The binder studied here covers a mostly helical surface of a hemerythrin-like domain-containing protein from Synechococcales. Leucine, alanine, proline and tryptophan lie on this surface among polar and charged residues.

Target sequence: MSTASLAPPLGLLPLEWPRQEALLERQHDRLEALLADLVDRHCRSVQECSGLELEAETRDCMRLLRGLRLHLRLEERWLAQRGCLCPGHRGAHRDAAELASSGWQLSATQRAARLPWLMDLQQWFHGHRRGPDAIAYARAATSSSTSISSL

The 94-residue minibinder starts as: DDDDDDEDKRVLFNIYRRLVRFAQRNPEVSEEELRRLFRFYWRFRRLYRYLIRMRRFLKARGDEKLAKKVRKLRKKVFKRFQKLLKKRKRRLLR

Computed backbone of the complex, before any changes:
């Protein structure tokens, strides 16, 4: 029989181990959904879109950038704390962040150019989540200790 | 080797920049044709970056002979891409 939720006031559980992993996985879900949505929207011709829809595309691309940056920082912090962040994984994050920011800087005003940028990010994120992240998260889960995470 | 990696990143960046300028200077080219052109660049970029990573991996293992072969292959792929890209751009500019 299940007891009360494990989501009590955040100030009482400094690391809140189950919450941090769950938050990171929700970020994975949201980022994958946003990427898929933006790819689909950019497959429409500009003549099929209102000006408001095109402005929303731009805002959502910037939201994607911010969300990805935040996610990678939080993921690295959590994995490093667990001893599960290798240099190769950190390097992959650096490469992805560079792709995201420089590709946006170049493509923001040329909508057709955004599509390869978005497709690269989508493909990278899909593979990264199911490869390096899955391995690192599994290791973090099996090496977890109550001494680091508050009970 | 760090200089080679920086040059390769600059090469990819310059091609992308020139394609964005091509699109800006040629508004009569349809959005569909531009999307196909940028998709072609994207496929090349993925292959080019893969060959960079492969060379780096082989150098780290000490396999200098195979690393040199991969570098030569990367240069051949780049030359072929430039020729095909010119041909595609010419077709778009009736």
């Amino acid at each position: 029989m299940s007891t009360a939720s494990l989501a009590p006031p955040l100030g009482l559980l400094p690391l809140e181990w189950p919450r941090q992993e769950a938050l990171l996985e929700r970020q994975h879900d949201r980022l994958e959904a946003l990427l898929a949505d933006l790819v689909d929207r950019h497959c429409r011709s500009v003549q099929e879109c209102s000006g408001l829809e095109l402005e929303a595309e731009t805002r959502d691309c910037m939201r994607l950038l911010r969300g990805l940056r935040l996610h990678l920082r939080l993921e690295e912090r959590w994995l490093a704390q667990r001893g599960c962040l290798c240099p190769g994984h950190r390097g992959a994050h650096r490469d992805a962040a560079e792709l995201a920011s420089s590709g946006w800087q170049l493509s923001a005003t040329q909508r057709a150019a955004r599509l390869p940028w978005l497709m690269d990010l989508q493909q990278w994120f899909h593979g990264h989540r199911r490869g390096p992240d899955a391995i690192a998260y599994a290791r973090a889960a099996t090496s977890s200790s109550t001494s680091i995470s508050s009970l | 080797d760090d200089d080679d990696d920086d040059e390769d990143k600059r090469v990819l960046f310059n091609i992308y920049r020139r394609l964005v300028r091509f699109a800006q200077r040629n508004p009569e080219v349809s959005e569909e044709e531009l999307r196909r052109l940028f998709r072609f660049y994207w496929r090349f970029r993925r292959l080019y970056r893969y060959l960079i990573r492969m060379r780096r991996f082989l150098k780290a293992r000490g396999d200098e002979k195979l690393a040199k072969k991969v570098r030569k292959l990367r240069k051949k792929v780049f030359k072929r891409f430039q020729k095909l890209l010119k041909k595609r751009k010419r077709r778009l500019l009736r």

All structures and binding outcomes below are computer predictions, not measurements. Each step mutates the template, meaning the best design so far.

## Step 1: positions 16, 20 and 31

In this model, changing the binder's tyrosine 16 to phenylalanine, valine 20 to isoleucine and glutamate 31 to lysine appears to leave it worse at binding. Neither the starting design nor this variant can be placed reliably on the target, so no contacts explain the difference.

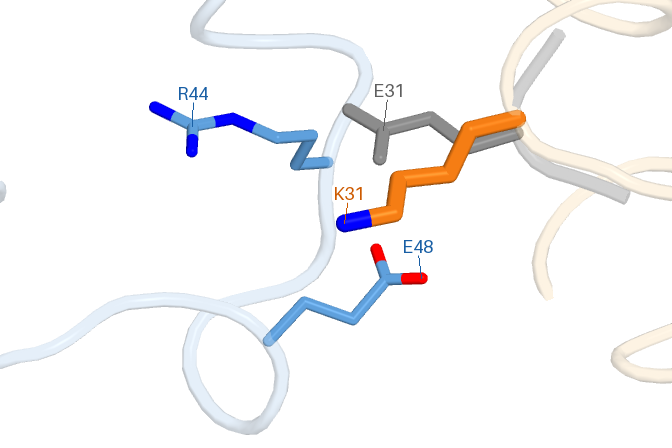
Glutamate 31 to lysine near target Arg44 and Glu48, with the old binder laid onto the new pose, the old side chain gray, the new one orange and target residues blue. Each close-up shows one of several predicted models, with close polar atoms joined by dashes; some don't hold up in repeat predictions, and the text doesn't count them.

## Step 2: position 16

With tyrosine 16 to phenylalanine alone, predicted binding weakens. The mutation removes a hydroxyl from a ring on the binder's first helix, but where that ring meets the target remains uncertain.

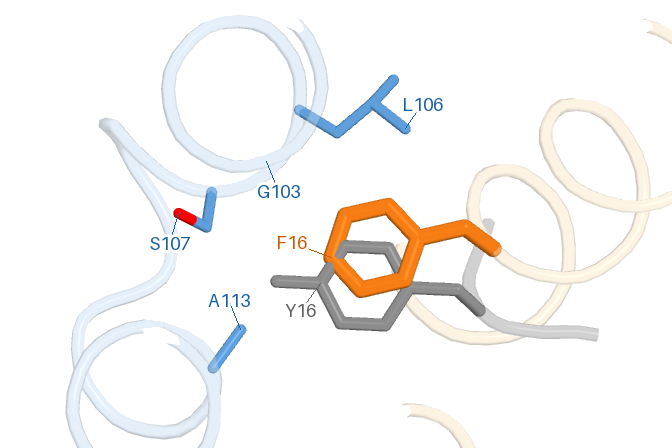
Tyrosine 16 to phenylalanine, with target Gly103, Leu106, Ser107 and Ala113.

## Step 3: position 31

On its own, glutamate 31 to lysine is predicted to be unfavorable for binding. It reverses a charge on the binder's second helix, though without a trustworthy complex we cannot name a partner for either side chain.

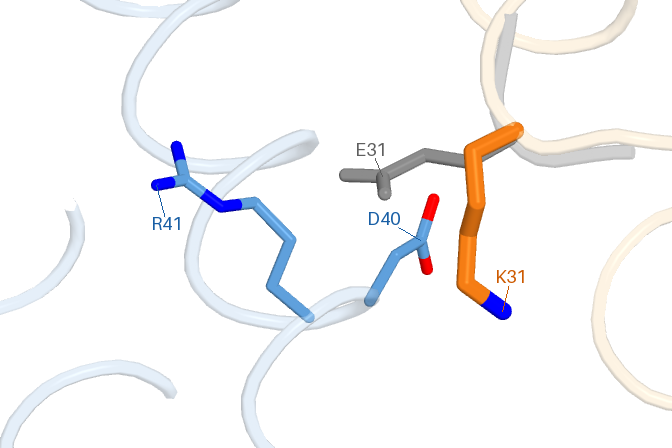
Glutamate 31 to lysine near target Asp40 and Arg41, with the old binder laid onto the new pose.

## Step 4: position 35

Introduced into the second helix, arginine 35 to valine is a setback for modelled binding. A long, positive side chain becomes short and branched, and the binder still finds no definite placement.

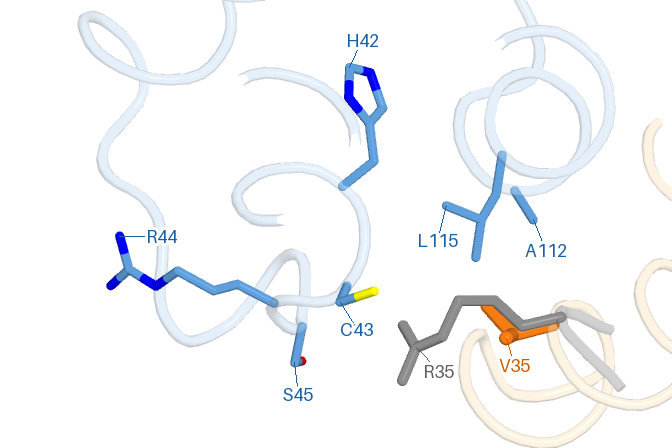
Arginine 35 to valine, with target His42, Cys43, Arg44, Ala112 and Leu115.

## Step 5: position 38

In this model, phenylalanine 38 to methionine appears to make a poorer binder. A flexible chain replaces a rigid ring on the second helix, again with no dependable contacts to interpret. The starting design remains the template.

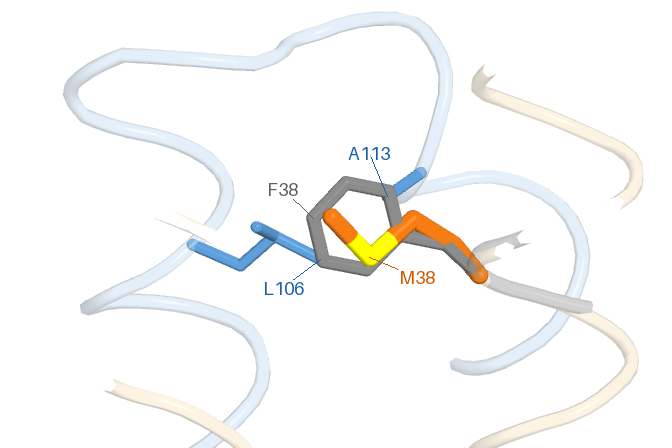
Phenylalanine 38 to methionine near target Leu106 and Ala113, with the old binder laid onto the new pose.

## Step 6: positions 16, 42 and 57

With tyrosine 16 to phenylalanine, tryptophan 42 to phenylalanine and phenylalanine 57 to aspartate, predicted binding improves greatly. The binder now has a well-defined seat. Phe16 rests against target Gly103, Leu106 and Ala113, while Phe42, on the second helix, lies against target Pro116, Trp117 and Asp120. Flat, nonpolar rings suit such a largely hydrophobic patch. Asp57, farther along the second helix, makes no lasting contact.

Phe16 alone is unfavorable in step 2, so the gain seems to need at least one of the other mutations, but we cannot tell which. All three enter the template.

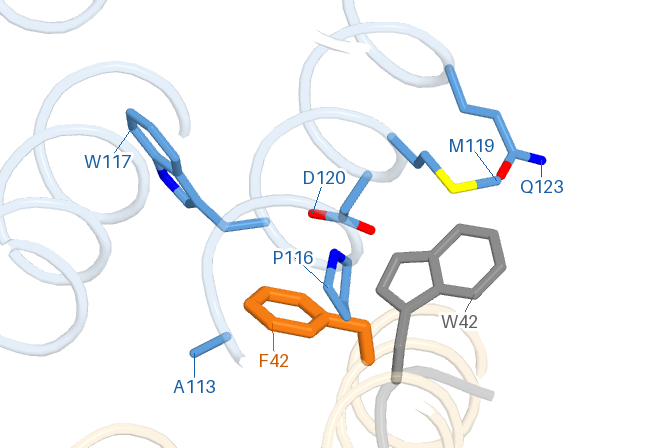
Tryptophan 42 to phenylalanine, with target Ala113, Pro116, Trp117 and Asp120.

## Step 7: position 35

Arginine 35 to isoleucine is about neutral for computed binding. The arginine hydrogen-bonds to the backbone of target His42, Cys43 and Arg44 and leans on Cys43, Ala112 and Leu115, but it also sits near the target's positive Arg111. Isoleucine simply touches target Ala112 and Pro116.

Elsewhere, binder Arg53 gains a salt bridge to target Asp95, while binder Phe13, Arg17 and Glu31 lose contacts. These gains and losses, along with relief of the charge repulsion, may roughly cancel. The template keeps Arg35.

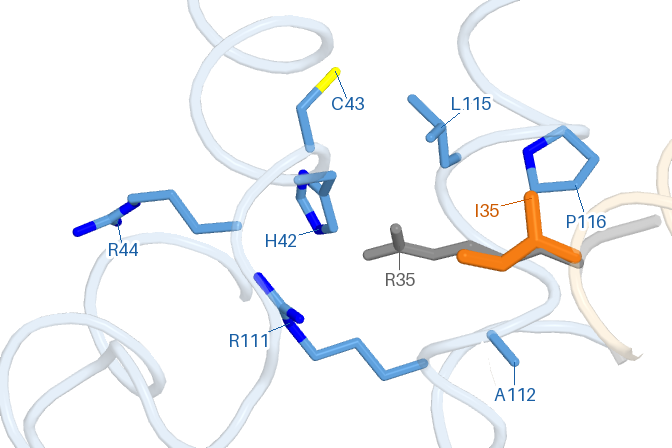
Arginine 35 to isoleucine, with target His42, Cys43, Arg44, Arg111, Ala112 and Pro116.

## Step 8: position 42

Introduced into this binder, phenylalanine 42 to leucine is a large setback for predicted binding. Without the ring that meets target Pro116, Trp117 and Asp120, the binder has no reliable placement. Leucine is also hydrophobic, which suggests that this site needs the breadth and flatness of a ring.

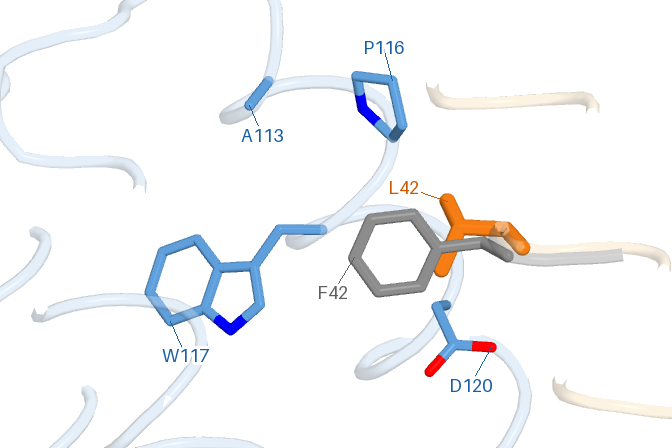
Phenylalanine 42 to leucine, laid onto the earlier pose beside target Pro116, Trp117 and Asp120.

## Step 9: positions 20, 24 and 39

In this model, valine 20 to tyrosine, glutamine 24 to tyrosine and arginine 39 to methionine appear to leave the binder far worse at binding. In the template, Val20 contacts target Leu106, Gln24 grazes target Thr109 and Gln110, and Arg39 lies along target Met119. The variant's position on the target is unresolved. Bulky tyrosines might crowd the first helix away, but their effect cannot be separated from the loss of Arg39.

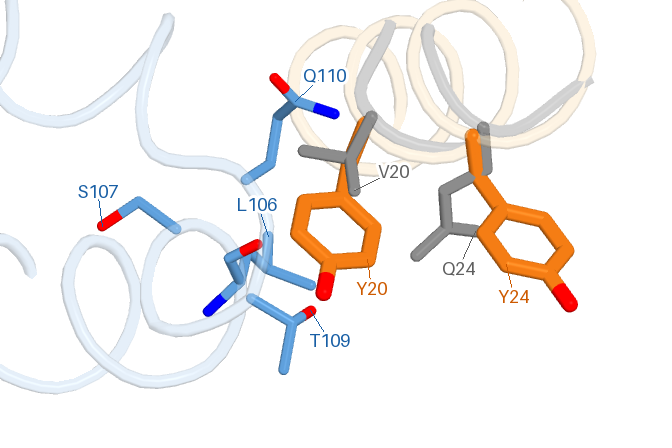
Valine 20 and glutamine 24 to tyrosine, laid onto the earlier pose beside target Leu106, Thr109 and Gln110.

## Step 10: position 45

With arginine 45 to proline, predicted binding weakens sharply. Arg45 packs against target Leu99 and forms a salt bridge with target Asp120, whereas the variant yields no convincing complex. Proline removes the charge and, lacking a backbone amide hydrogen, may also distort the second helix.

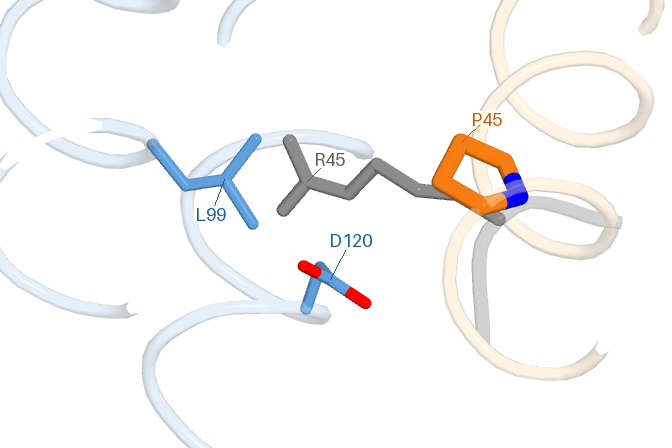
Arginine 45 to proline, with target Leu99 and Asp120.

## Step 11: position 38

Phenylalanine 38 to tyrosine is favorable for modelled binding. The ring stays against target Ala112, Ala113 and Pro116 and leaves Gln110. Its new hydroxyl shows no hydrogen bond to the target.

The benefit may come from a small resettling of the interface. Binder Arg35, Tyr41 and Arg46 gain packing against target Pro116, Leu106 and Leu99, respectively, while binder Phe13, Arg17 and Glu31 let go of target Ser102, Leu106 and Val46. Tyr38 joins the template.

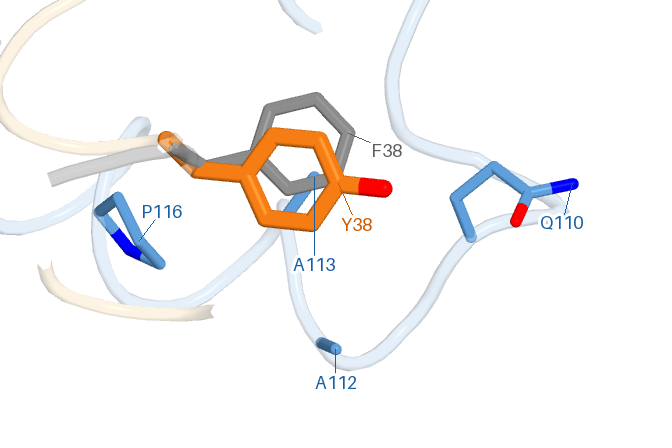
Phenylalanine 38 to tyrosine, with target Gln110, Ala112, Ala113 and Pro116.

## Step 12: position 39

Introduced into this template, arginine 39 to glutamine is a roughly neutral change for predicted binding. Arg39 rests on target Met119 and hydrogen-bonds to target Gln123, while glutamine only brushes target Pro116 and Met119. The arginine's contacts therefore seem to contribute little, though the template retains it.

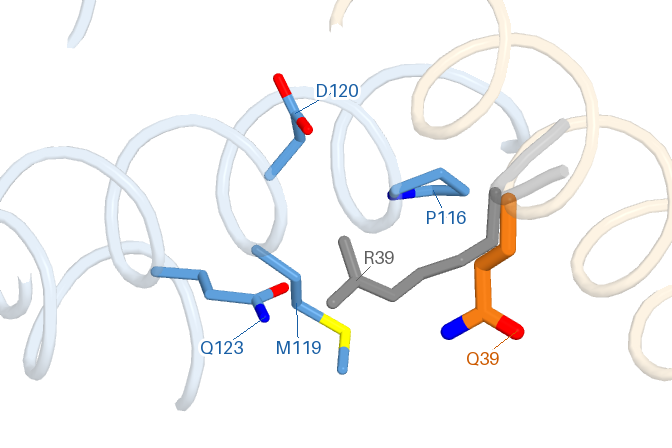
Arginine 39 to glutamine, with target Pro116, Met119 and Gln123.

## Step 13: position 35

In this model, arginine 35 to histidine appears to make a much poorer binder. Arg35 hydrogen-bonds to the backbone of target His42 and lies against target Leu115 and Pro116; with histidine, the binding geometry becomes uncertain. Since isoleucine is tolerated in step 7, albeit in an earlier template, losing the hydrogen bond is probably not the whole cause. A rigid, polar ring may fit poorly where an aliphatic chain can pack.

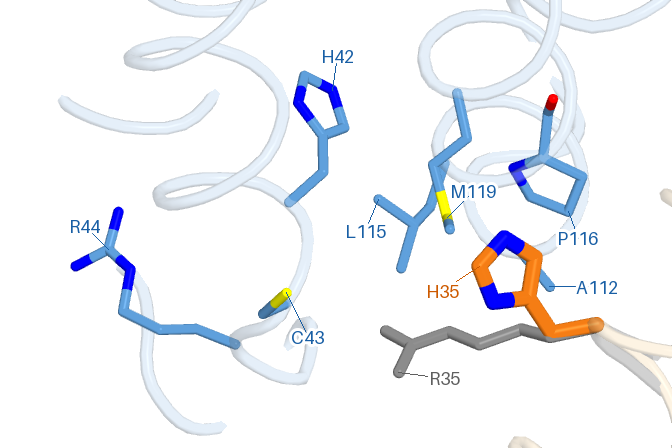
Arginine 35 to histidine, laid onto the earlier pose beside target His42, Leu115 and Pro116.

## Step 14: positions 20, 45 and 46

With valine 20 to alanine, arginine 45 to glutamine and arginine 46 to tyrosine, computed binding weakens greatly. In the template, Val20 touches target Gln110. Arg45 now packs against target Leu99 and hydrogen-bonds to its backbone and to target Ser102. Arg46 lies against target Leu99 and Trp124 and pairs with the charge of target Asp120.

The variant has no clear placement. Losing the arginines' polar contacts is a plausible cause, but this step isolates none of the mutations.

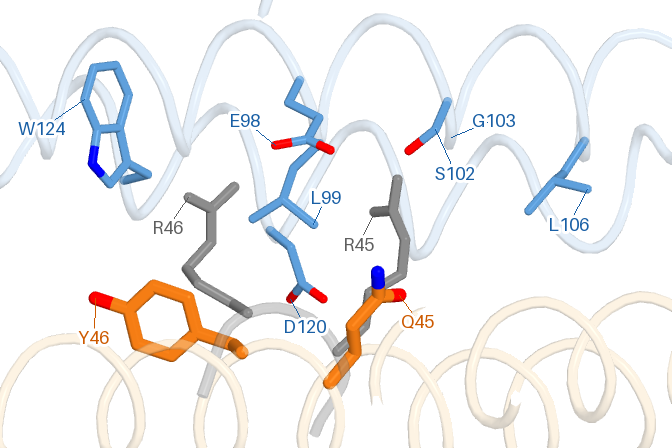
Arginine 45 to glutamine and arginine 46 to tyrosine, with target Leu99, Ser102, Asp120 and Trp124.

## Step 15: position 16

Returning phenylalanine 16 to tyrosine is predicted to be strongly unfavorable for binding. Phe16 nestles among target Leu106, Gln110 and Ala113, and with the hydroxyl restored the binder no longer settles reliably. Burying that polar group may be costly in this arrangement. The preference runs the other way in step 2, where no arrangement is established, so a residue's value depends on the rest of the design.

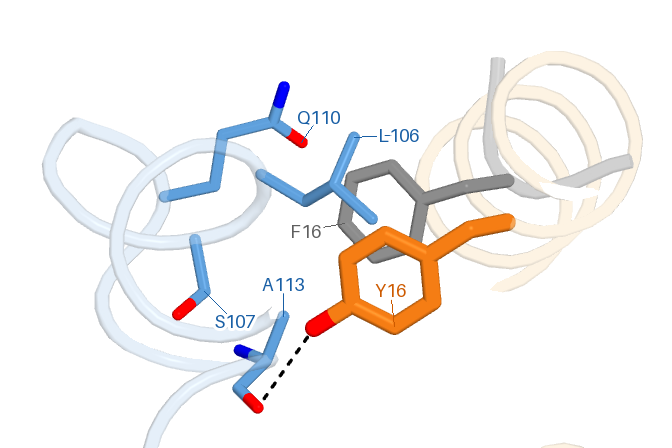
Phenylalanine 16 to tyrosine, with target Leu106, Ser107, Gln110 and Ala113.

## Step 16: position 45

Introduced alone, arginine 45 to lysine is a major setback for modelled binding. The positive charge survives, yet the complex becomes ill-defined. Arginine's broad guanidinium group can donate hydrogen bonds in several directions, and lysine's compact amine may be unable to bridge target Ser102 and the Leu99 backbone. That reading also fits the proline and glutamine variants.

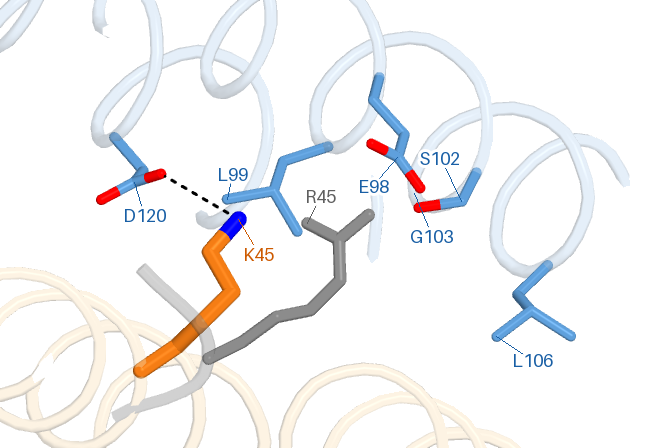
Arginine 45 to lysine, with target Glu98, Leu99, Ser102 and Asp120.

## Step 17: positions 13 and 18

In this model, phenylalanine 13 to threonine and arginine 18 to glutamate appear to leave the binder better at binding. Both lie on the first helix. Phe13 packs against target Leu106, which threonine only skims, and position 18 makes no persistent contact before or after. The contacts do not explain the gain, and neither mutation is tested alone. Both enter the template.

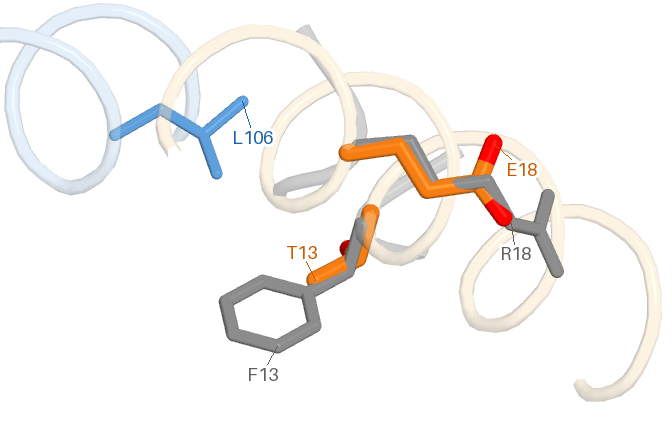
Phenylalanine 13 to threonine and arginine 18 to glutamate, with target Leu106.

## Step 18: positions 26, 35 and 49

With asparagine 26 to histidine, arginine 35 to isoleucine and arginine 49 to leucine, predicted binding falls steeply. Position 26, in a binder loop, has no steady partner either way. Ile35 preserves packing against target Ala112, Leu115 and Pro116 but loses the hydrogen bond to the His42 backbone. Leu49 still touches target Leu99 but gives up salt bridges to target Asp95 and Glu98. Binder Tyr41 and Phe42 also lose some packing.

Because Ile35 is about neutral in step 7, the lost salt bridges are the likeliest cause, though this remains an inference. The template is unchanged.

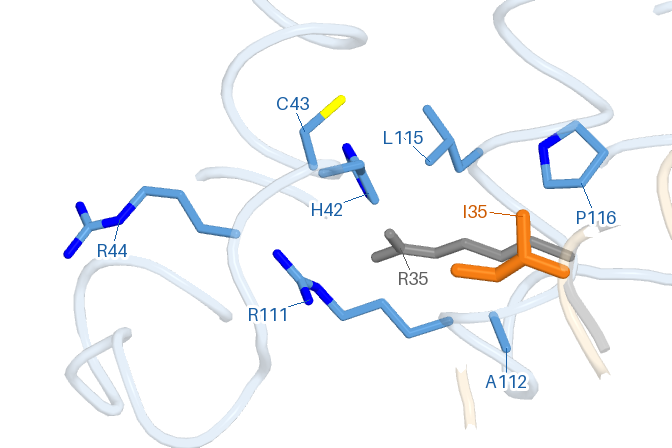
Arginine 35 to isoleucine, with target His42, Arg111, Ala112, Leu115 and Pro116.

## The final design

The best design overall comes from step 17: DDDDDDEDKRVLTNIFRELVRFAQRNPEVSEEELRRLYRFYFRFRRLYRYLIRMRRDLKARGDEKLAKKVRKLRKKVFKRFQKLLKKRKRRLLR

It carries Thr13, Phe16, Glu18, Tyr38, Phe42 and Asp57. It is predicted to bind far better than the start, through a confidently modelled interface.

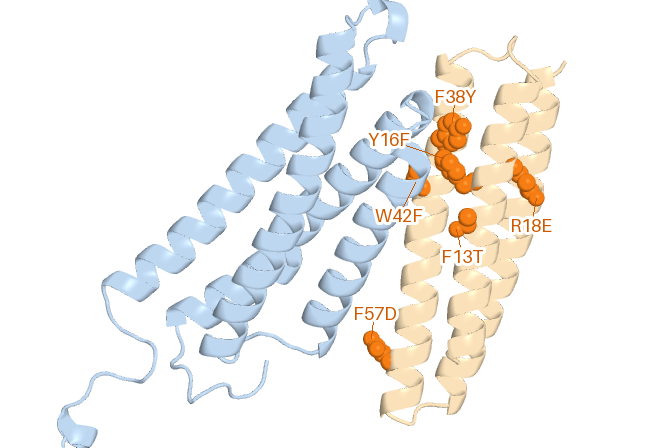
The final complex, with the target pale blue, the binder pale orange and side chains that differ from the start as orange spheres.

## What this target wants

The predictions favor aromatic rings over the target's patch of Leu106, Ala112, Ala113, Pro116 and Trp117: phenylalanine at binder positions 16 and 42, and tyrosine at 38. Beside these, they favor arginines that combine packing with polar contacts. The clearest case is binder Arg45, which reaches target Leu99 and Ser102. Binder Arg46, Arg49 and Arg53 meet the acidic group of target Asp120, Glu98 and Asp95, although the first two are mutated only in combinations and the last is untested.

Binder position 39 tolerates glutamine, and position 35 accepts arginine or, in an earlier template, isoleucine. Once the interface is established, the predictions argue against tyrosine at 16, histidine at 35, leucine at 42, and proline or lysine at 45. More tentatively, they discourage bulky rings at 20 and 24 and removal of the positive charges at 46 and 49.